The target was an FHA domain-containing protein from a Gammaproteobacteria bacterium.

Target sequence: MNEELKRIESRTYVIGREGHIYINDPTVSKQHAEIQVINGEIYLKDLNSTNGTYLVKNQRLVAFKEGYVQIKQAVVLGNRHYTIQQLLEIAGAFAA

Starting minibinder sequence: NELKDKLEYLESINEEDFEEDRFSIYIIVFIFILRMKKQFGADDKELDELLEELQEAFEDDEFSYETFKDFIEELRELYEKYSRSQ

All structures and effects on binding described here were predicted by computer, and none was measured.

## Mutant 1: positions 26, 30 and 52

Mutating the binder with Tyr26→Thr, Phe30→Val and Glu52→Lys was predicted to diminish binding greatly. No reliable complex emerged. The two helix 2 rings had rested against target Leu61, with Phe30 also meeting Tyr54, and Glu52 in helix 3 had formed a salt bridge with target Arg60. Smaller side chains and a reversed charge could each have contributed.

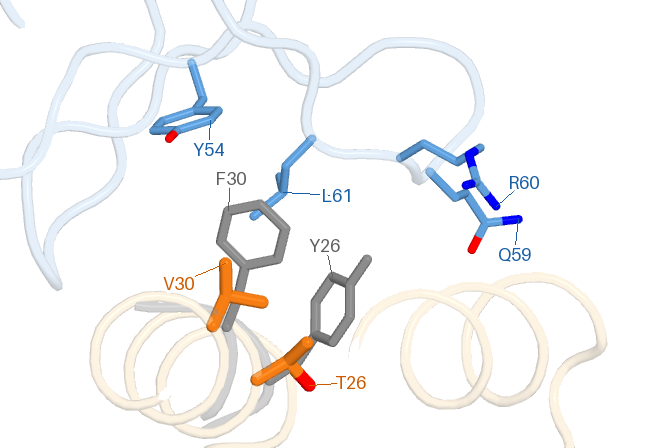
Phe30→Val and Tyr26→Thr overlaid on the earlier pose near target Tyr54, Gln59, Arg60 and Leu61, with old side chains gray, new ones orange and target residues blue. Each close-up shows one of several predicted models, with close polar atoms joined by dashes; only those that persist from model to model count as bonds in the text.

## Mutant 2: positions 24 and 56

With Ser24→Glu and Glu56→Asp, the binder was predicted to bind better. Both positions had only grazed the target. Now the longer Glu24 lay against target His81, while Asp56 formed a salt bridge with target Arg60. Either contact might explain the gain, and this mutant became the baseline.

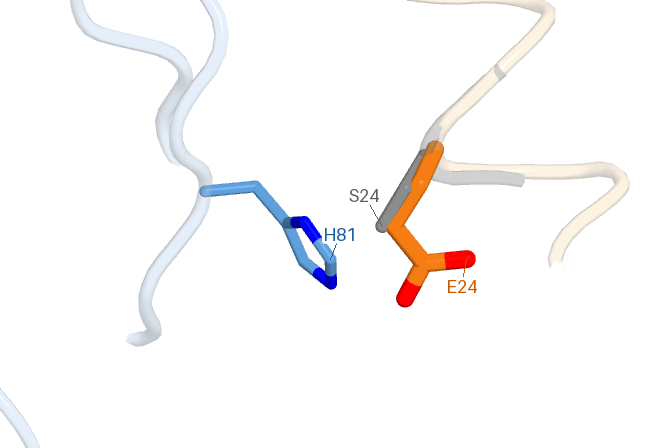
Ser24→Glu beside target His81.

## Mutant 3: positions 23, 30 and 52

Phe23→Met, Phe30→Met and Glu52→Trp together ranked far worse than the baseline. Met23 lost the ring's contacts with target Val56 and His81, Met30 exchanged target Tyr54 for Gln59, and Trp52 could not preserve the salt bridge. The binder shifted, separating its Ile27 from target Val76 and Asn79. Flexible methionines may have been poor substitutes for flat rings.

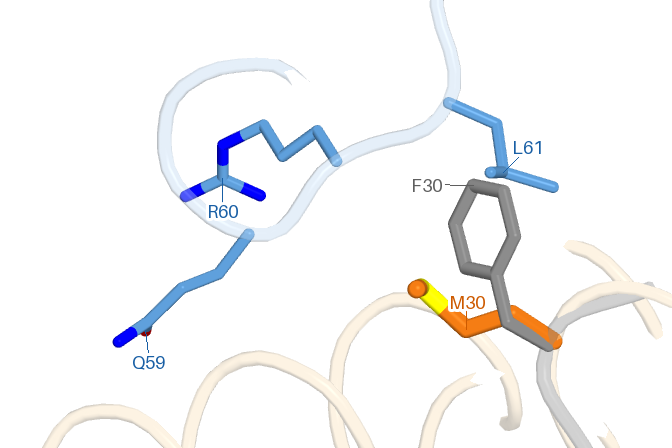
Phe30→Met near target Gln59, Arg60 and Leu61, with the old binder overlaid on the new pose.

## Mutant 4: positions 24, 31 and 56

The predicted effect of Glu24→Asp, Ile31→Leu and Asp56→Leu was negative. Asp24 hydrogen-bonded to target His81, and Leu31 kept its contacts with target Asn51 and Gly78 while adding Thr27. Uncharged Leu56, however, gave up the salt bridge to target Arg60, the most evident possible cause.

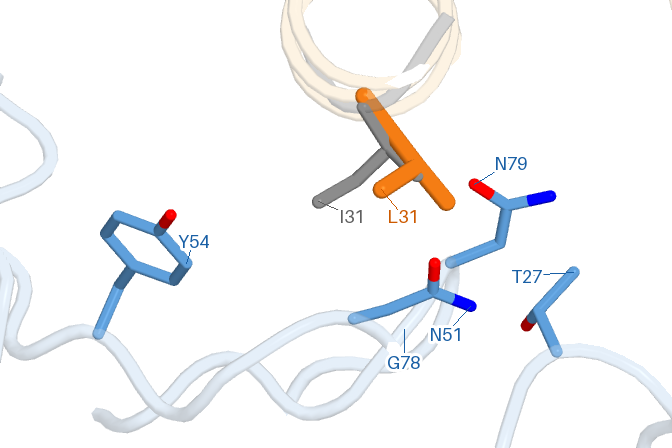
Ile31→Leu among target Thr27, Asn51, Tyr54, Gly78 and Asn79.

## Mutant 5: positions 2 and 46

Glu2→Met in helix 1 and Glu46→Asp in helix 3 left predicted binding essentially unchanged. Neither position engaged the target consistently before or after, and the baseline was retained.

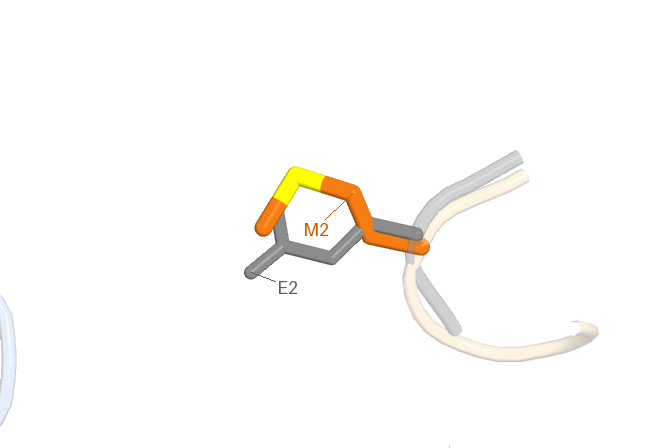
Glu2→Met, with no target residue close enough to draw.

## Mutant 6: positions 28, 35 and 52

The combination of Ile28→Phe, Arg35→Lys and Glu52→Asp was computed to be unfavorable. Phe28 still met target Asn79, and Lys35 gained a hydrogen bond to target Asn51, although binder Ile31 lost contact with that residue. Asp52 no longer bridged to target Arg60, suggesting that this position needed glutamate's length as well as its charge.

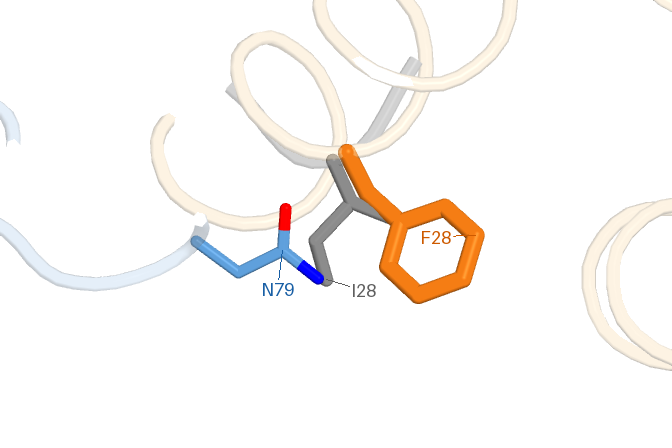
Ile28→Phe beside target Asn79.

## Mutant 7: positions 34, 52 and 55

A binder carrying Leu34→His, Glu52→Tyr and Gln55→Ile was predicted to bind much worse. It could not be placed with confidence. In the baseline, Leu34 touched target Tyr54, while Gln55 lay along target Arg60 and hydrogen-bonded to the backbone of Leu61. Isoleucine's side chain cannot make that bond, nor can tyrosine replace Glu52's charge.

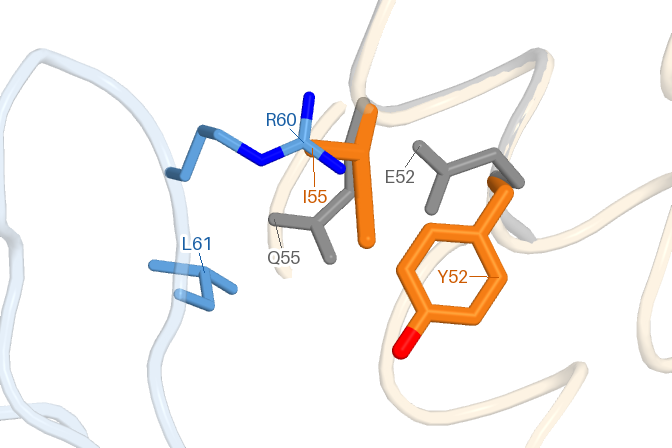
Gln55→Ile and Glu52→Tyr overlaid on the earlier pose near target Arg60 and Leu61.

## Mutant 8: positions 30 and 59

Phe30→Trp with Glu59→Ala ranked far worse. The binding arrangement became uncertain. Tryptophan may have been too bulky for the space Phe30 filled against target Tyr54 and Leu61, while alanine removed the acid that had paired binder position 59 with target Arg60.

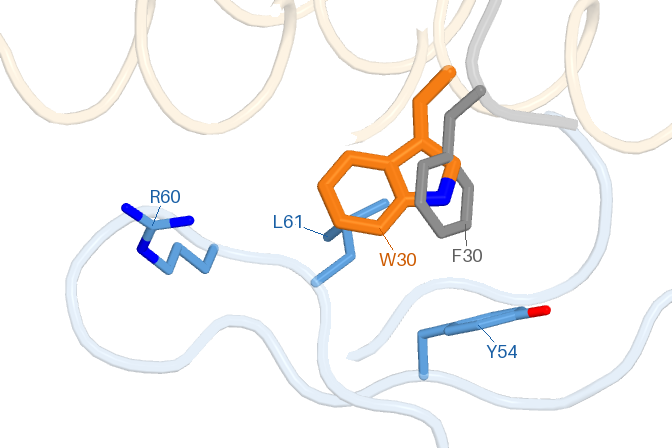
Phe30→Trp near target Tyr54, Arg60 and Leu61.

## Mutant 9: positions 26 and 59

Tyr26→Phe with Glu59→Ala was predicted to boost binding. Phe26 stayed against target Leu61 but lost the hydrogen bond to the backbone of target Gln59. Ala59 traded its salt bridge for contact with target Gln59, and binder Gln55 settled against target Leu61. Closer packing may have outweighed the polar losses. This became the baseline, and its tolerance of Ala59 pointed to Trp30 as the likelier problem in mutant 8.

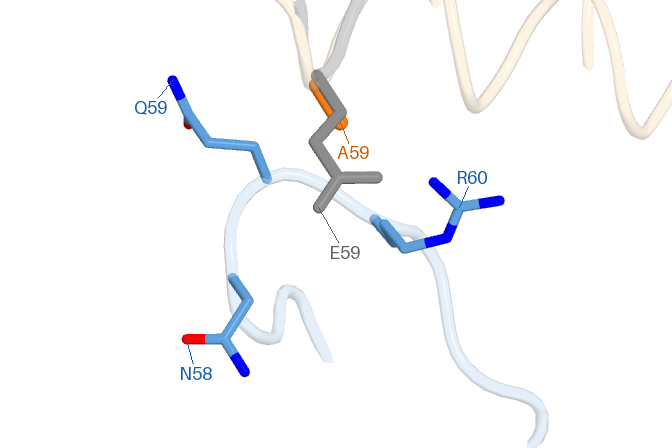
Glu59→Ala near target Asn58, Gln59 and Arg60.

## Mutant 10: positions 2 and 57

Glu2→Met and Ala57→Tyr ranked about level with the baseline. Neither the old nor the new side chains made lasting target contacts. Binder Phe23 lost touch with target Val56 at no evident cost, and the mutations were not kept.

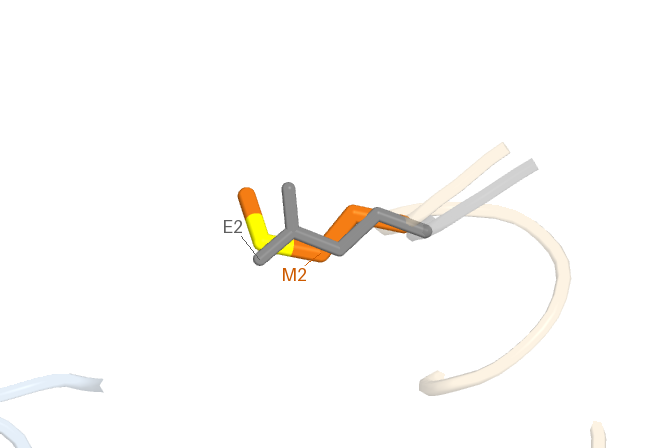
Glu2→Met, with no target residue near enough to be shown.

## Mutant 11: positions 44 and 84

The predicted effect of Asp44→Asn and Arg84→Ala was neutral. These positions, in a loop and helix 4 respectively, stayed off the interface. Contacts lapsed between binder Phe23 and target Val56 and between binder Ala59 and target Gln59, apparently without consequence. The baseline stood.

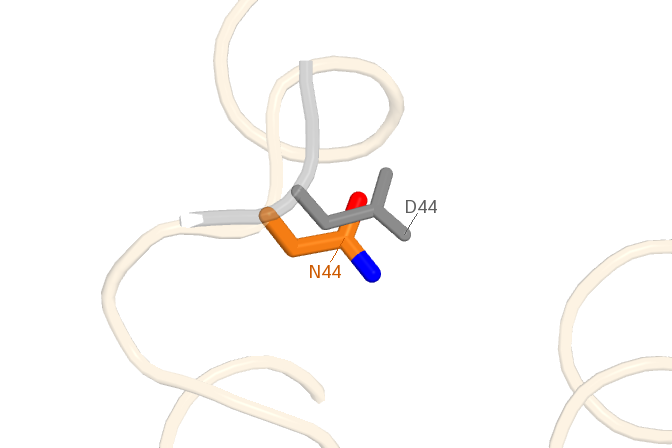
Asp44→Asn, with no target residue within drawing range.

## Mutant 12: positions 23 and 30

Introducing Phe23→Asp and Phe30→His was computed to be highly unfavorable. No dependable binding mode was found. Phe23 had covered target Val56 and His81, and Phe30 had covered target Tyr54 and Leu61. Polar replacements probably suited these largely hydrophobic surfaces poorly, since burying them means stripping away bound water.

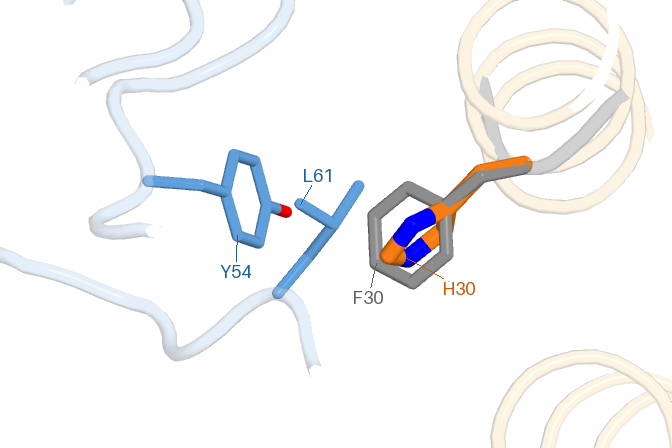
Phe30→His overlaid on the earlier pose near target Tyr54 and Leu61.

## Mutant 13: positions 28 and 30

Ile28→Ser and Phe30→Val were predicted to diminish binding sharply. The complex could not be modelled reliably. Both mutations removed bulk from helix 2, where Ile28 had leaned against target Asn79 and Phe30 against target Tyr54 and Leu61, plausibly leaving too little surface to seat the helix.

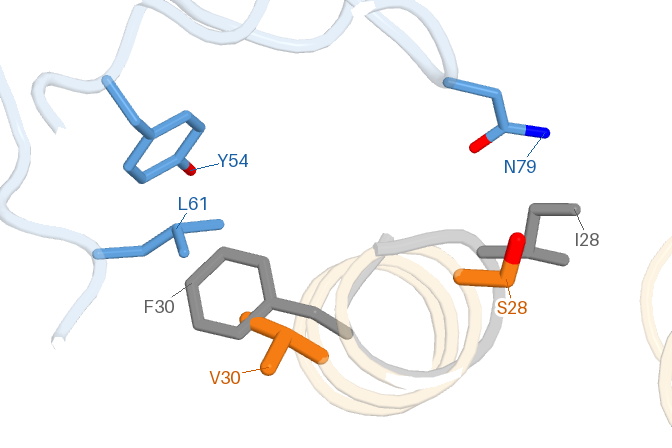
Phe30→Val and Ile28→Ser near target Tyr54, Leu61 and Asn79.

## Mutant 14: positions 6 and 59

The mutant with Lys6→Phe and Ala59→Gly ranked worse. Phe6, like the lysine, only brushed target Asn79. Gly59 largely lost alanine's contact with target Gln59, and binder Ile31 parted from target Asn51. Besides lacking the methyl group, glycine may have loosened helix 3.

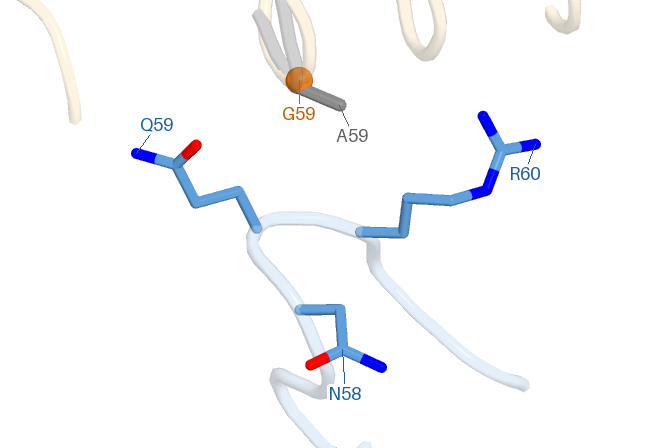
Ala59→Gly near target Asn58, Gln59 and Arg60.

## Mutant 15: positions 34, 38 and 61

Leu34→Glu, Lys38→Arg and the loop mutation Asp61→Gly made little predicted difference. Glu34 retained only marginal contact with target Tyr54. Arg38 kept lysine's hydrogen bond to the backbone of target Thr50, nestled against that residue and added a bond to target Asn51. Gains and losses may have cancelled, with binder position 61 remaining off the interface. None was carried forward.

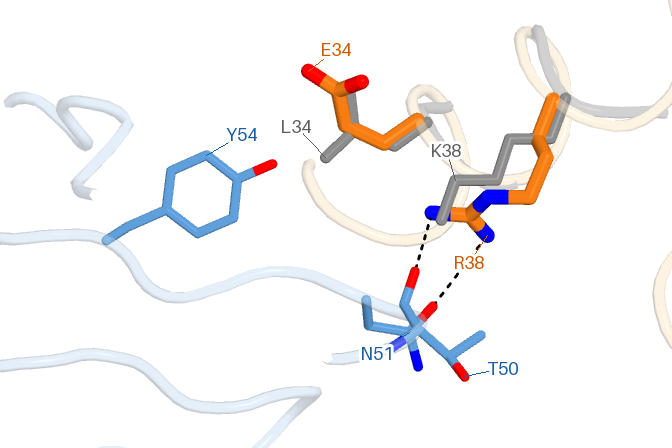
Lys38→Arg and Leu34→Glu near target Thr50, Asn51 and Tyr54.

## Mutant 16: positions 2, 6 and 35

Together, Glu2→Met, Lys6→Glu and Arg35→Met were computed to be favorable. Met2 now rested on target Pro26 and Glu6 hydrogen-bonded to target Asn79, drawing helix 1 into the interface. Met35, like the arginine, only skimmed target Asn51. Because Met2 had shown no benefit in mutants 5 and 10, any contribution from it probably depended on the accompanying mutations. All three entered the baseline.

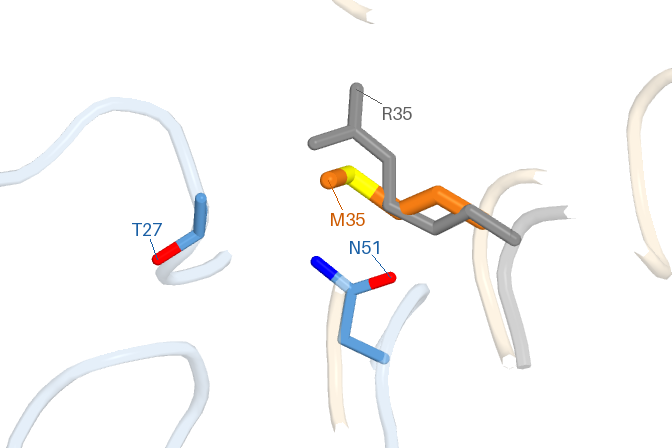
Arg35→Met near target Thr27 and Asn51.

## Mutant 17: positions 31 and 58

With Ile31→Gly and Phe58→Ser, the binder was predicted to bind worse. Gly31 abandoned target Asn51 and Gly78, while Ser58 replaced the ring's packing against target Gln59 with hydrogen bonds. Binder Asp61 also bonded to Gln59, but binder Glu6 and Glu24 lost their hydrogen bonds to target Asn79 and His81. The new polar contacts apparently did not compensate.

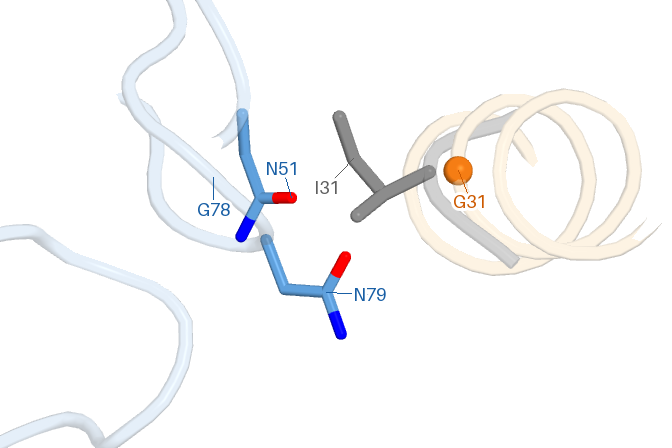
Ile31→Gly near target Asn51, Gly78 and Asn79.

## Mutant 18: positions 23, 24 and 58

The predicted effect of Phe23→Asp, Glu24→Ser and Phe58→Leu was strongly negative. Asp23 left target Val56 and His81, Ser24 lost the hydrogen bond to His81, and Leu58 scarcely reached target Gln59. Binder Glu6 also released target Asn79. These shorter side chains seemed to weaken packing on both helix 2 and helix 3.

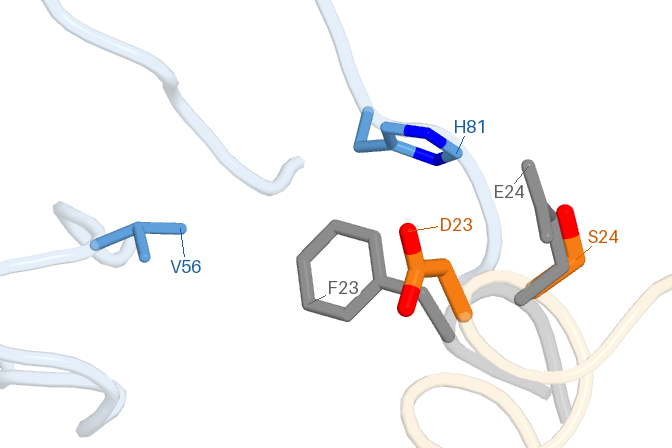
Phe23→Asp and Glu24→Ser near target Val56 and His81.

## Mutant 19: positions 24 and 30

Glu24→Thr and Phe30→Tyr ranked worse than the baseline. Thr24 lost the hydrogen bond to target His81, while Tyr30 still met target Tyr54 and Leu61. Binder Ala59 gained contact with target Arg60, but binder Glu52 lost its salt bridge there and Gln55 no longer packed against target Leu61. The added hydroxyl may have disturbed helix 3, although its effect could not be separated from that of Thr24.

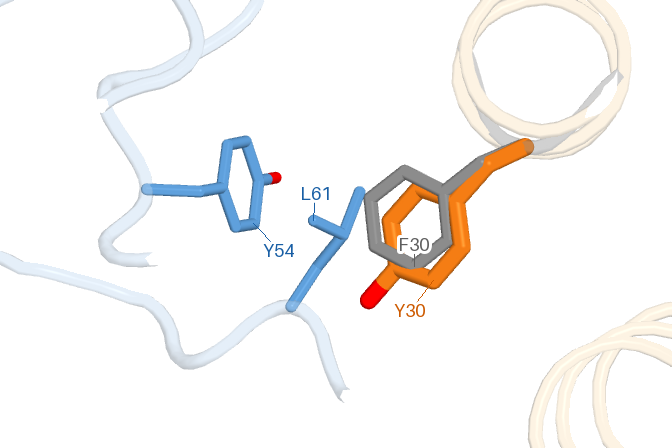
Phe30→Tyr beside target Tyr54 and Leu61.

## What the predictions favored

Mutant 16 was the best design, ranking far better than the starting binder, with a confidently predicted interface. It carried Glu2→Met, Lys6→Glu, Ser24→Glu, Tyr26→Phe, Arg35→Met, Glu56→Asp and Glu59→Ala.

Final sequence: NMLKDELEYLESINEEDFEEDRFEIFIIVFIFILMMKKQFGADDKELDELLEELQDAFADDEFSYETFKDFIEELRELYEKYSRSQ

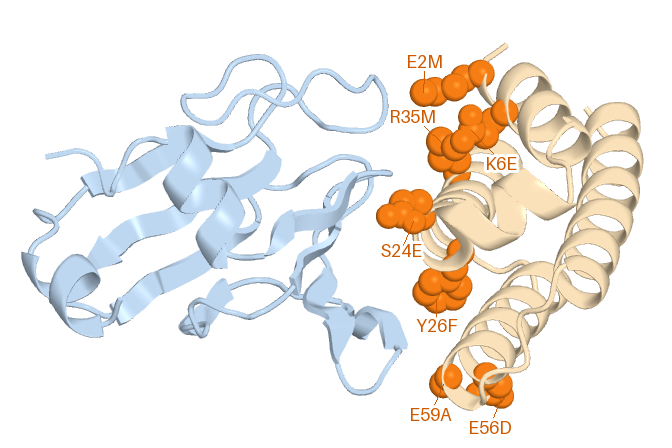
The final complex, with the target pale blue, the binder pale orange and side chains differing from the start as orange spheres.

Since mutations were always made in groups, individual preferences remained inferences. The predictions favored a hydrophobic face on helix 2, with Phe23 against target Val56 and His81, Phe26 against Leu61, and Phe30 against Tyr54 and Leu61. Binder Ile27, Ile28 and Ile31 extended this face across target Val76, Asn79, Gly78 and Asn51. Every mutant that replaced Phe23, Phe30 or Ile31 ranked worse.

On helix 3, the predictions favored acidic Glu52 and Asp56 for target Arg60, Gln55 for the backbone of target Leu61, and Phe58 with a small Ala59 beside target Gln59. At the periphery, the preferred design paired binder Glu24 with target His81, Glu6 with Asn79, Met2 with Pro26, and Lys38 with the Thr50 backbone. The changes to avoid, by these predictions, were replacing the rings at binder positions 23, 30 and 58, shortening or neutralizing Glu52, and placing glycine in the contacting helices.